Minibinder variants against a HicB-like antitoxin

The target is the HicB-like antitoxin of toxin-antitoxin system domain-containing protein.

Target sequence: MLSIYPAIFYKEDDGRYSVLFPDFDVATCGNDLNDAMNMAVECLALQLVGLKRDGDPFPVSSPVDTVDPVAYAEELGAGKPSDYFVNLISVDADEYAKLHFNKSVRKNLTIPVWLNEKALAQGINFSQVLQEALLERLGG

Starting binder sequence: DNKPKVLVKITEKKGKIEFFDVDTGELKLTVFTSSRDFLDMIPIAWDTMEEEGFELSAIILKN

Folding the sequences together gives this model.
């Protein structure tokens, strides 16, 4: 399911963009507009995945027409911005995480000592064996 | 990709930018700037992150 939040893009003099999410009070940055859009989608996905993992509710999305980039910059103690716009960023955080964030996770496991010793003696890669077994069980 | 992913904390009043490893919580780097403007400090954090070979998780805007 898509989540949609406003983000403020502040353009820097050198063509970079800072992207700020007022509903999360976080920021990211991109080297140009396309890069900043990609970073915004990833940043939003990371925030939502973290909240879901922690069992926290998602913040209510601010209506785009209530977002004031000048007032927000002042609130943060920044100078008056001169070049900015507000855009809606959408992402399906679960789907994005499956495609981009499922590289590796740490798992703490307990196995019998005799099994651990045999596996170590054979140079078994525990993570690789676990991944292969899970994929087989899941039909992958 | 094995690039460390970092959470960035900016303390604009001190011109301080801190880079924390998201996985371990370890403070990996502290940088001081002459700027005290949060919006100016965000691109500085981005440049430092790229130079150090970090991957950005997010920049914290408040506390």
């Amino acid at each position: 399911m898509l989540s949609i939040y406003p983000a403020i893009f502040y353009k820097e003099d050198d063509g970079r963009y800072s992207v700020l999410f007022p509903d999360f009070d976080v920021a990211t940055c991109g080297n140009d507009l396309n890069d900043a859009m990609n970073m915004a989608v990833e940043c939003l996905a990371l925030q939502l995945v973290g909240l879901k993992r922690d069992g926290d509710p998602f913040p209510v999305s601010s209506p785009v027409d209530t977002v004031d980039p000048v007032a927000y910059a002042e609130e943060l103690g920044a100078g008056k911005p001169s070049d900015y716009f507000v855009n809606l960023i959408s992402v399906d955080a679960d789907e994005y995480a499956k495609l981009h964030f499922n590289k590796s996770v740490r798992k703490n496991l307990t196995i019998p000592v005799w099994l651990n010793e045999k596996a170590l003696a054979q140079g078994i890669n525990f993570s690789q064996v676990l991944q292969e077994a899970l994929l087989e069980r899941l039909g992958g | 990709d094995n690039k460390p992913k970092v959470l960035v904390k900016i303390t604009e009043k001190k011109g301080k930018i801190e880079f924390f490893d998201v996985d371990t919580g370890e403070l990996k780097l502290t940088v001081f700037t002459s700027s005290r403007d949060f919006l100016d400090m965000i691109p500085i954090a981005w440049d430092t992150m790229e130079e150090e070979g970090f991957e950005l998780s997010a920049i914290i805007l408040k506390n």

All structures and binding outcomes described here are computed predictions, not measurements.

The first trial, W46Q, replaces a tryptophan in the binder's first helix that lies against target Cys29, Asn31 and Met39 and hydrogen-bonds to Asn31. The edit is predicted to be beneficial and is carried forward. Gln46 keeps the Cys29 contact and the hydrogen bond but leaves Met39, which suggests that a smaller polar group suits this partly polar site.

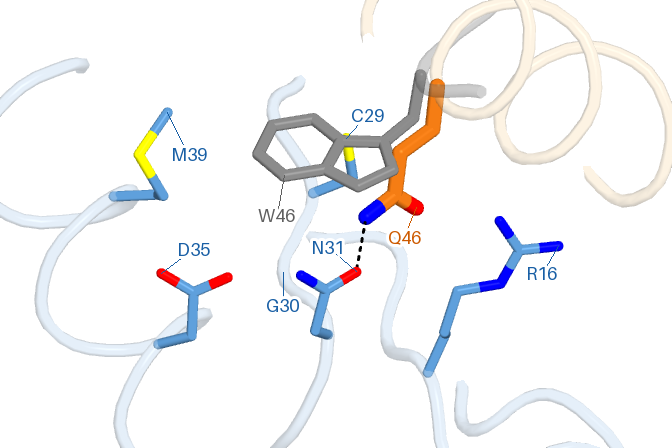
W46Q, with the old side chain in gray, the new in orange, and target residues including Cys29, Asn31 and Met39 in blue. Throughout, dashed lines are the polar contacts of just the one model drawn; only those that persist from model to model count as bonds in the text.

D37N removes the charge from a binder loop residue that touches target Ala78 and hydrogen-bonds to the backbone of Gly79. Against the best design so far, it is predicted to be neutral, so Asp37 stays. Asn37 lacks that bond but touches target Gly77 and Ala78, perhaps an even trade.

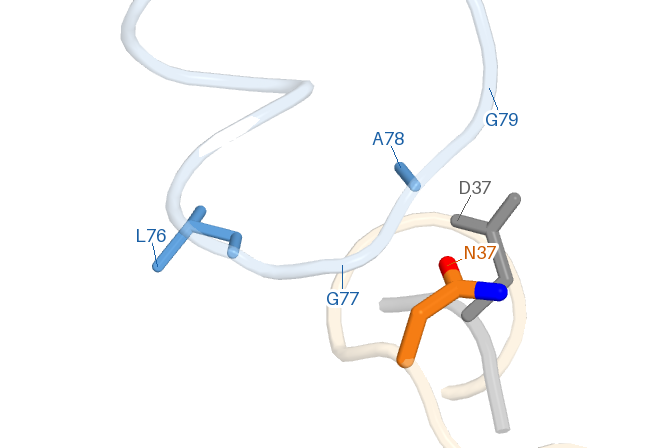
D37N beside target Gly77, Ala78 and Gly79.

Phe38, in the binder's first helix, contacts target Leu20, Ala73, Leu76 and Ala78, and F38I swaps its ring for a branched chain. This comes out ahead in the prediction and is kept. Ile38 touches only Leu76, while binder Leu39 picks up target Leu20. The smaller residue may let the helix settle more comfortably.

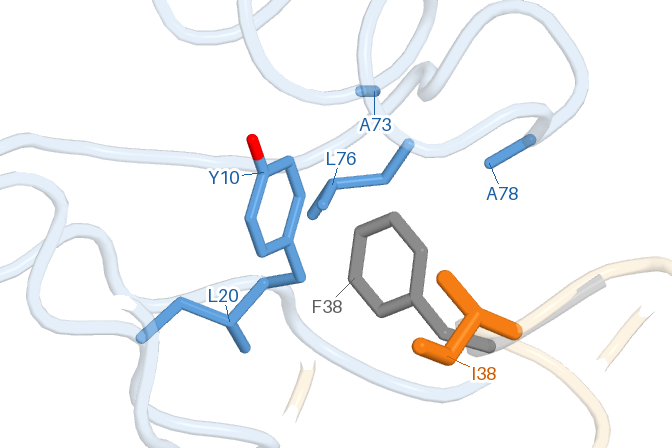
F38I with target Leu20, Ala73, Leu76 and Ala78.

L61K alters the binder's fourth strand, where Leu61 nestles among target Leu20, Asp25, Val26, Ala27 and Leu76 and shares a backbone hydrogen bond with Asp25. The result is a large predicted loss, and Leu61 stays. The variant cannot be placed reliably on the target, probably because burying a charge in this mostly hydrophobic patch is costly.

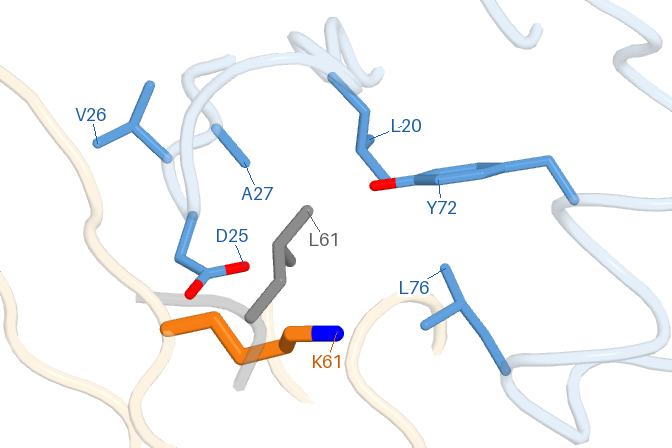
L61K among target Leu20, Asp25, Val26, Ala27 and Leu76.

On the same strand, I59R replaces an isoleucine that rests on target Ala27 and pairs with its backbone. It is computed to be strongly unfavorable and is dropped. No dependable bound arrangement emerges. A long, charged side chain plausibly disrupts the close fit between the two strands.

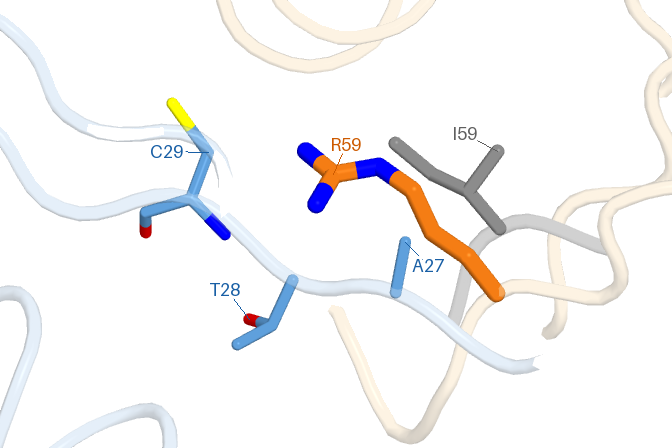
I59R opposite target Ala27, Thr28 and Cys29.

Binder Lys62 forms salt bridges with target Asp25 and Glu75 and touches Leu76. The edit K62I comes out behind in the prediction and is set aside. Ile62 makes no lasting contact with the target, so the missing charge pairs are the likely cause.

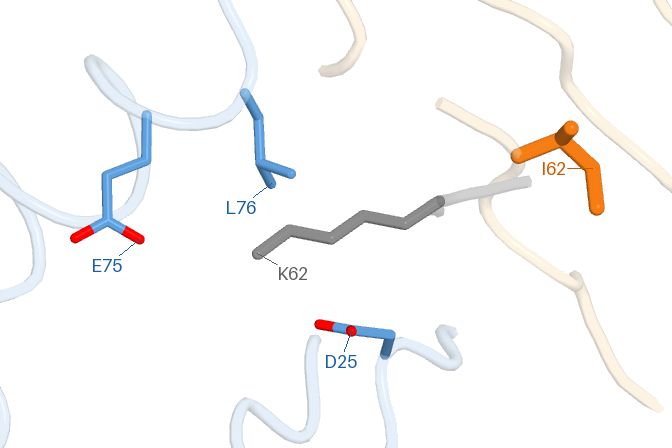
K62I near target Asp25, Glu75 and Leu76.

Q46E puts an acid in place of binder Gln46, which at this point hydrogen-bonds to target Arg16 and Asn31 and leans on Arg16 and Cys29. A large predicted loss follows, and Gln46 remains. The binder's position becomes uncertain. Repulsion from target Glu12 or loss of the amide's hydrogen-bond donor may outweigh any attraction to Arg16.

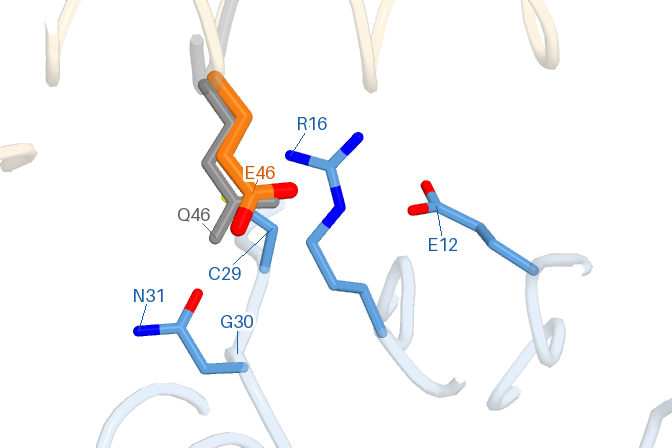
Q46E with target Glu12, Arg16, Cys29 and Asn31.

D37S shortens binder Asp37, which still touches target Ala78 and bonds to the Gly79 backbone. The edit is predicted to be strongly deleterious and is not kept. Ser37 only grazes target Gly77 and Ala78. Asparagine also gives up the hydrogen bond, without penalty, so the loop's looser contact is the likelier explanation.

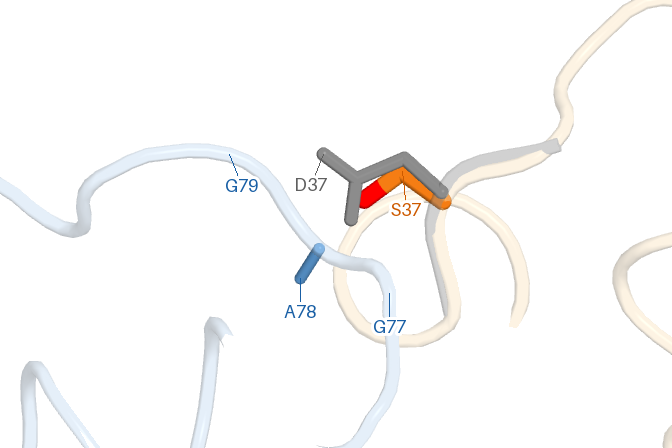
D37S next to target Gly77, Ala78 and Gly79.

E12R reverses the charge of the binder's own Glu12, a loop residue that just brushes target Leu76. It brings a predicted gain and joins W46Q and F38I in the best design so far. Arg12 lies against target Leu76 and hydrogen-bonds to the backbones of Glu75 and Leu76. Binder Ile38 also gains a backbone bond to Leu76, while binder Asp37 loses its bond to Gly79. Arginine can donate to backbone carbonyls, which probably secures this end of the target helix.

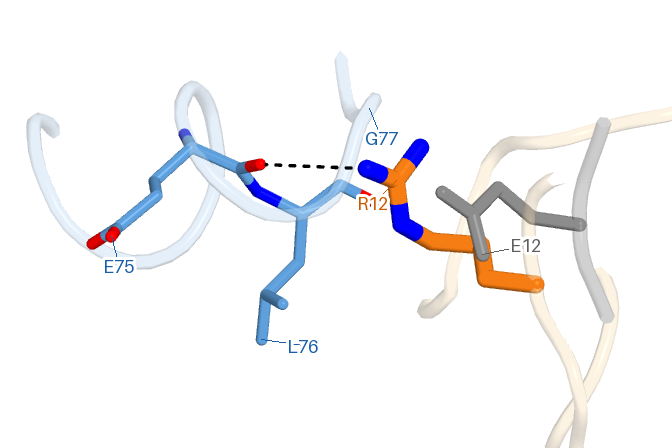
E12R beside target Glu75, Leu76 and Gly77.

I59M changes binder Ile59, now touching target Ala27 and Thr28 and still paired with the Ala27 backbone. The prediction is essentially unchanged, and isoleucine stays. Met59 loses Thr28 but preserves both interactions with Ala27, which appears to be enough.

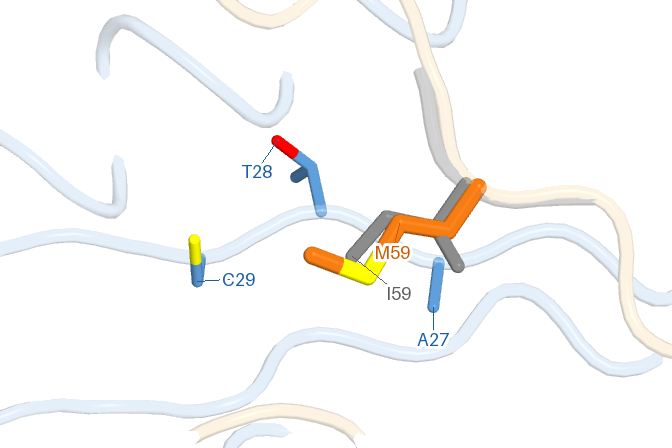
I59M across from target Ala27, Thr28 and Cys29.

D37F places an aromatic ring where binder Asp37 meets target Gly77 and Ala78. It is computed to be unfavorable and is discarded. Phe37 touches the same residues, but binder Arg12 loses its bond to target Glu75, binder Ile38 its bond to Leu76, and binder Ile42 its contact with Leu20. The ring's bulk may displace these neighbors.

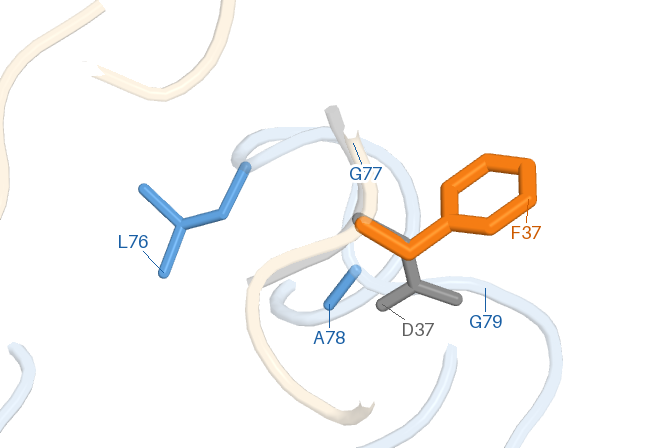
D37F against target Leu76, Gly77 and Ala78.

The next trial repeats D37S, now with binder Arg12 present and Asp37 resting on target Gly77 and Ala78. This time it is predicted to be neutral, and Asp37 is retained. Ser37 holds on to Ala78, and binder Ile38 reaches target Leu20. With Arg12 anchoring the region, the binder may depend less on residue 37.

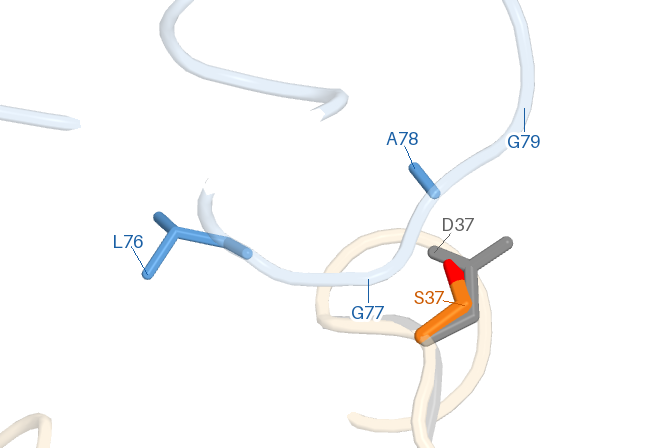
D37S with target Leu76, Gly77, Ala78 and Gly79.

S57T adds a methyl group to a binder loop serine that scarcely reaches target Leu46. The variant comes out level in the prediction and is not adopted. Thr57 only skims target Cys43 and Leu46, suggesting a peripheral role. The salt bridge from binder Lys5 to target Glu42 disappears at no evident cost.

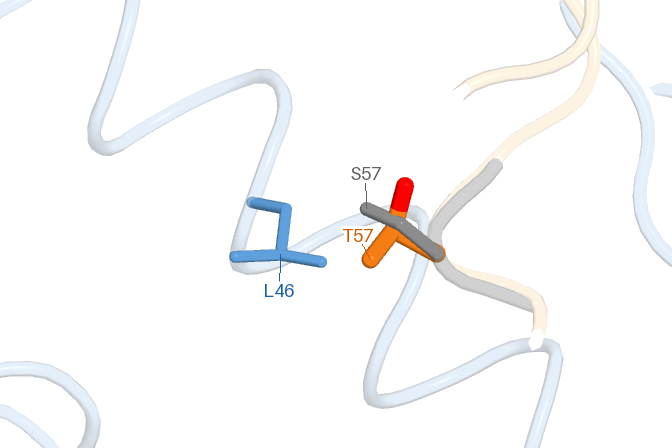
S57T near target Leu46.

D37N is also tried again with Arg12 in the binder, replacing the aspartate that lies on target Gly77 and Ala78. There is no clear predicted gain or loss, so Asp37 stays. Asn37 makes the same contacts, which implies that the negative charge is dispensable.

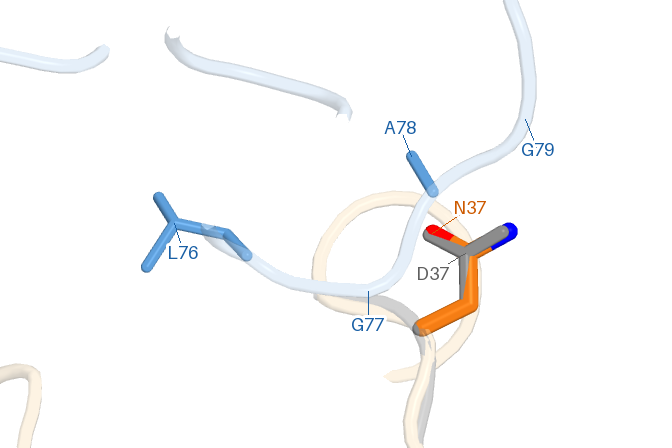
D37N alongside target Leu76, Gly77 and Ala78.

L56D introduces an acid at a binder loop leucine that sits against target Thr28 and Met39. The edit is predicted to be deleterious and is left out. Asp56 hydrogen-bonds to Thr28 but gives up Met39, and binder Ile59 slips off Thr28. The new bond apparently does not repay the lost hydrophobic contact.

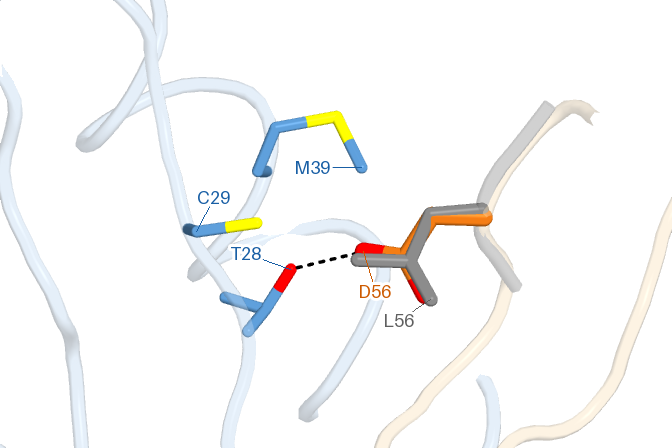
L56D with target Thr28, Cys29 and Met39.

Q46R gives a positive charge to binder position 46, where glutamine touches target Arg16 and Cys29 and bonds to Asn31. It is computed to make little difference, and Gln46 is kept. Arg46 exchanges the Asn31 bond for a salt bridge with target Glu12 but sits close to the like-charged Arg16, so the effects may cancel.

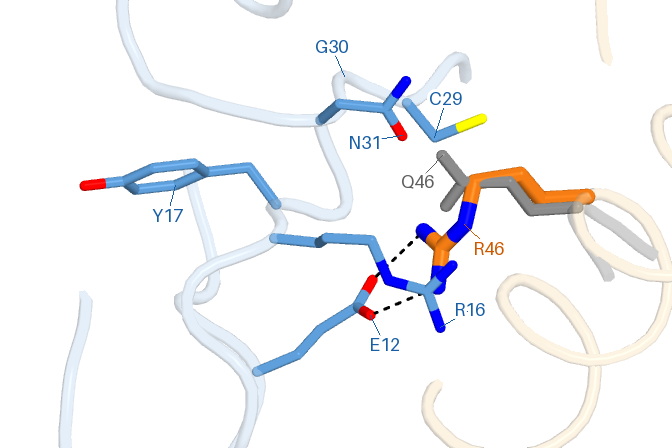
Q46R among target Glu12, Arg16, Cys29 and Asn31.

D37T substitutes a beta-branched residue for binder Asp37 at its contact with target Gly77 and Ala78. It comes out behind in the prediction and is dropped. Thr37 keeps those contacts, and binder Ile42 moves from target Leu20 to Cys29. As with phenylalanine, the bonds from binder Arg12 to target Glu75 and from binder Ile38 to target Leu76 vanish. Branching near the backbone may distort the start of the helix.

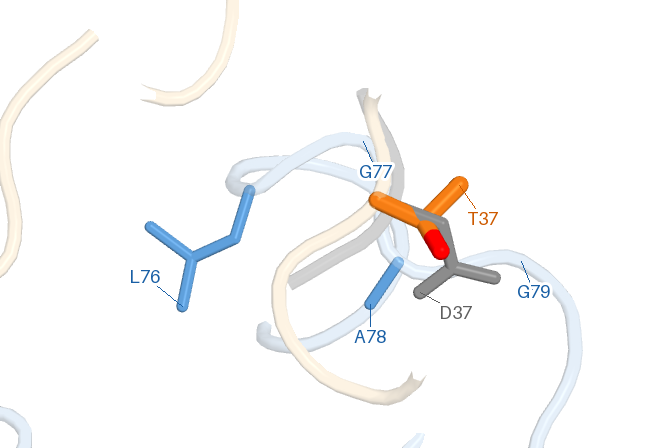
D37T beside target Leu76, Gly77 and Ala78.

I59L shifts the branch point of binder Ile59, which contacts target Ala27 and Thr28. The edit is predicted to be neutral and is not carried forward. Leu59 keeps both contacts and the backbone bond to Ala27, while binder Ile60 meets target Val26. Hydrophobic character seems to matter more here than exact shape.

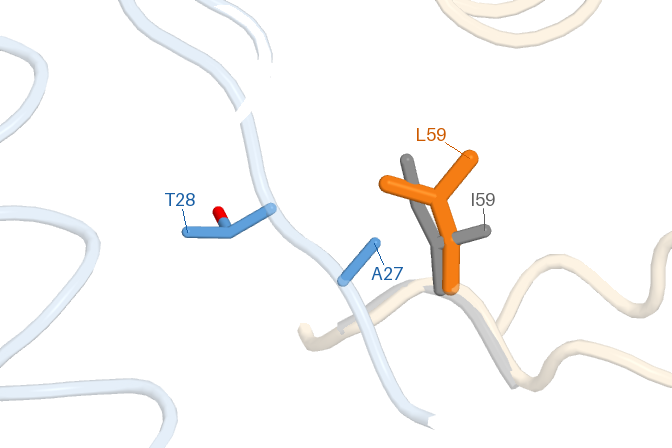
I59L opposite target Ala27 and Thr28.

The best design overall carries E12R, F38I and W46Q. It comes out far ahead of the start in the prediction, and its interface is modelled with confidence.

Final binder sequence: DNKPKVLVKITRKKGKIEFFDVDTGELKLTVFTSSRDILDMIPIAQDTMEEEGFELSAIILKN

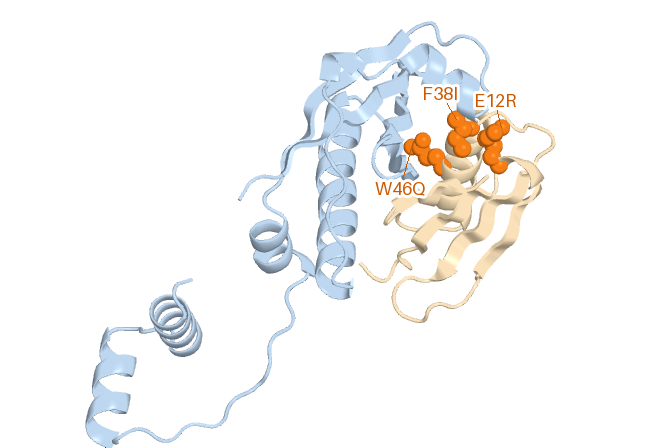
The whole final complex, with the target in pale blue, the binder in pale orange and the side chains that differ from the start as orange spheres.

The predictions favor a binder whose fourth strand pairs with the target backbone at Asp25 and Ala27, supported by hydrophobic side chains: leucine at 56 and 61, and isoleucine, leucine or methionine at 59. Lysine is preferred to isoleucine at binder position 62, near target Asp25 and Glu75, although its salt bridges are not among the final design's contacts.

In the binder's first helix, they favor isoleucine over phenylalanine at 38 and glutamine or arginine at 46. In the final model, binder Leu39 and Ile42 add nonpolar contact and binder Asp47 pairs with target Arg16. Arginine is favored at binder position 12, where it reaches the backbone of target Glu75 and Leu76. With it present, position 37 accepts aspartate, asparagine or serine.

The predictions argue against charged residues at binder positions 56, 59 and 61, glutamate at 46, phenylalanine or threonine at 37, and serine at 37 when Arg12 is absent.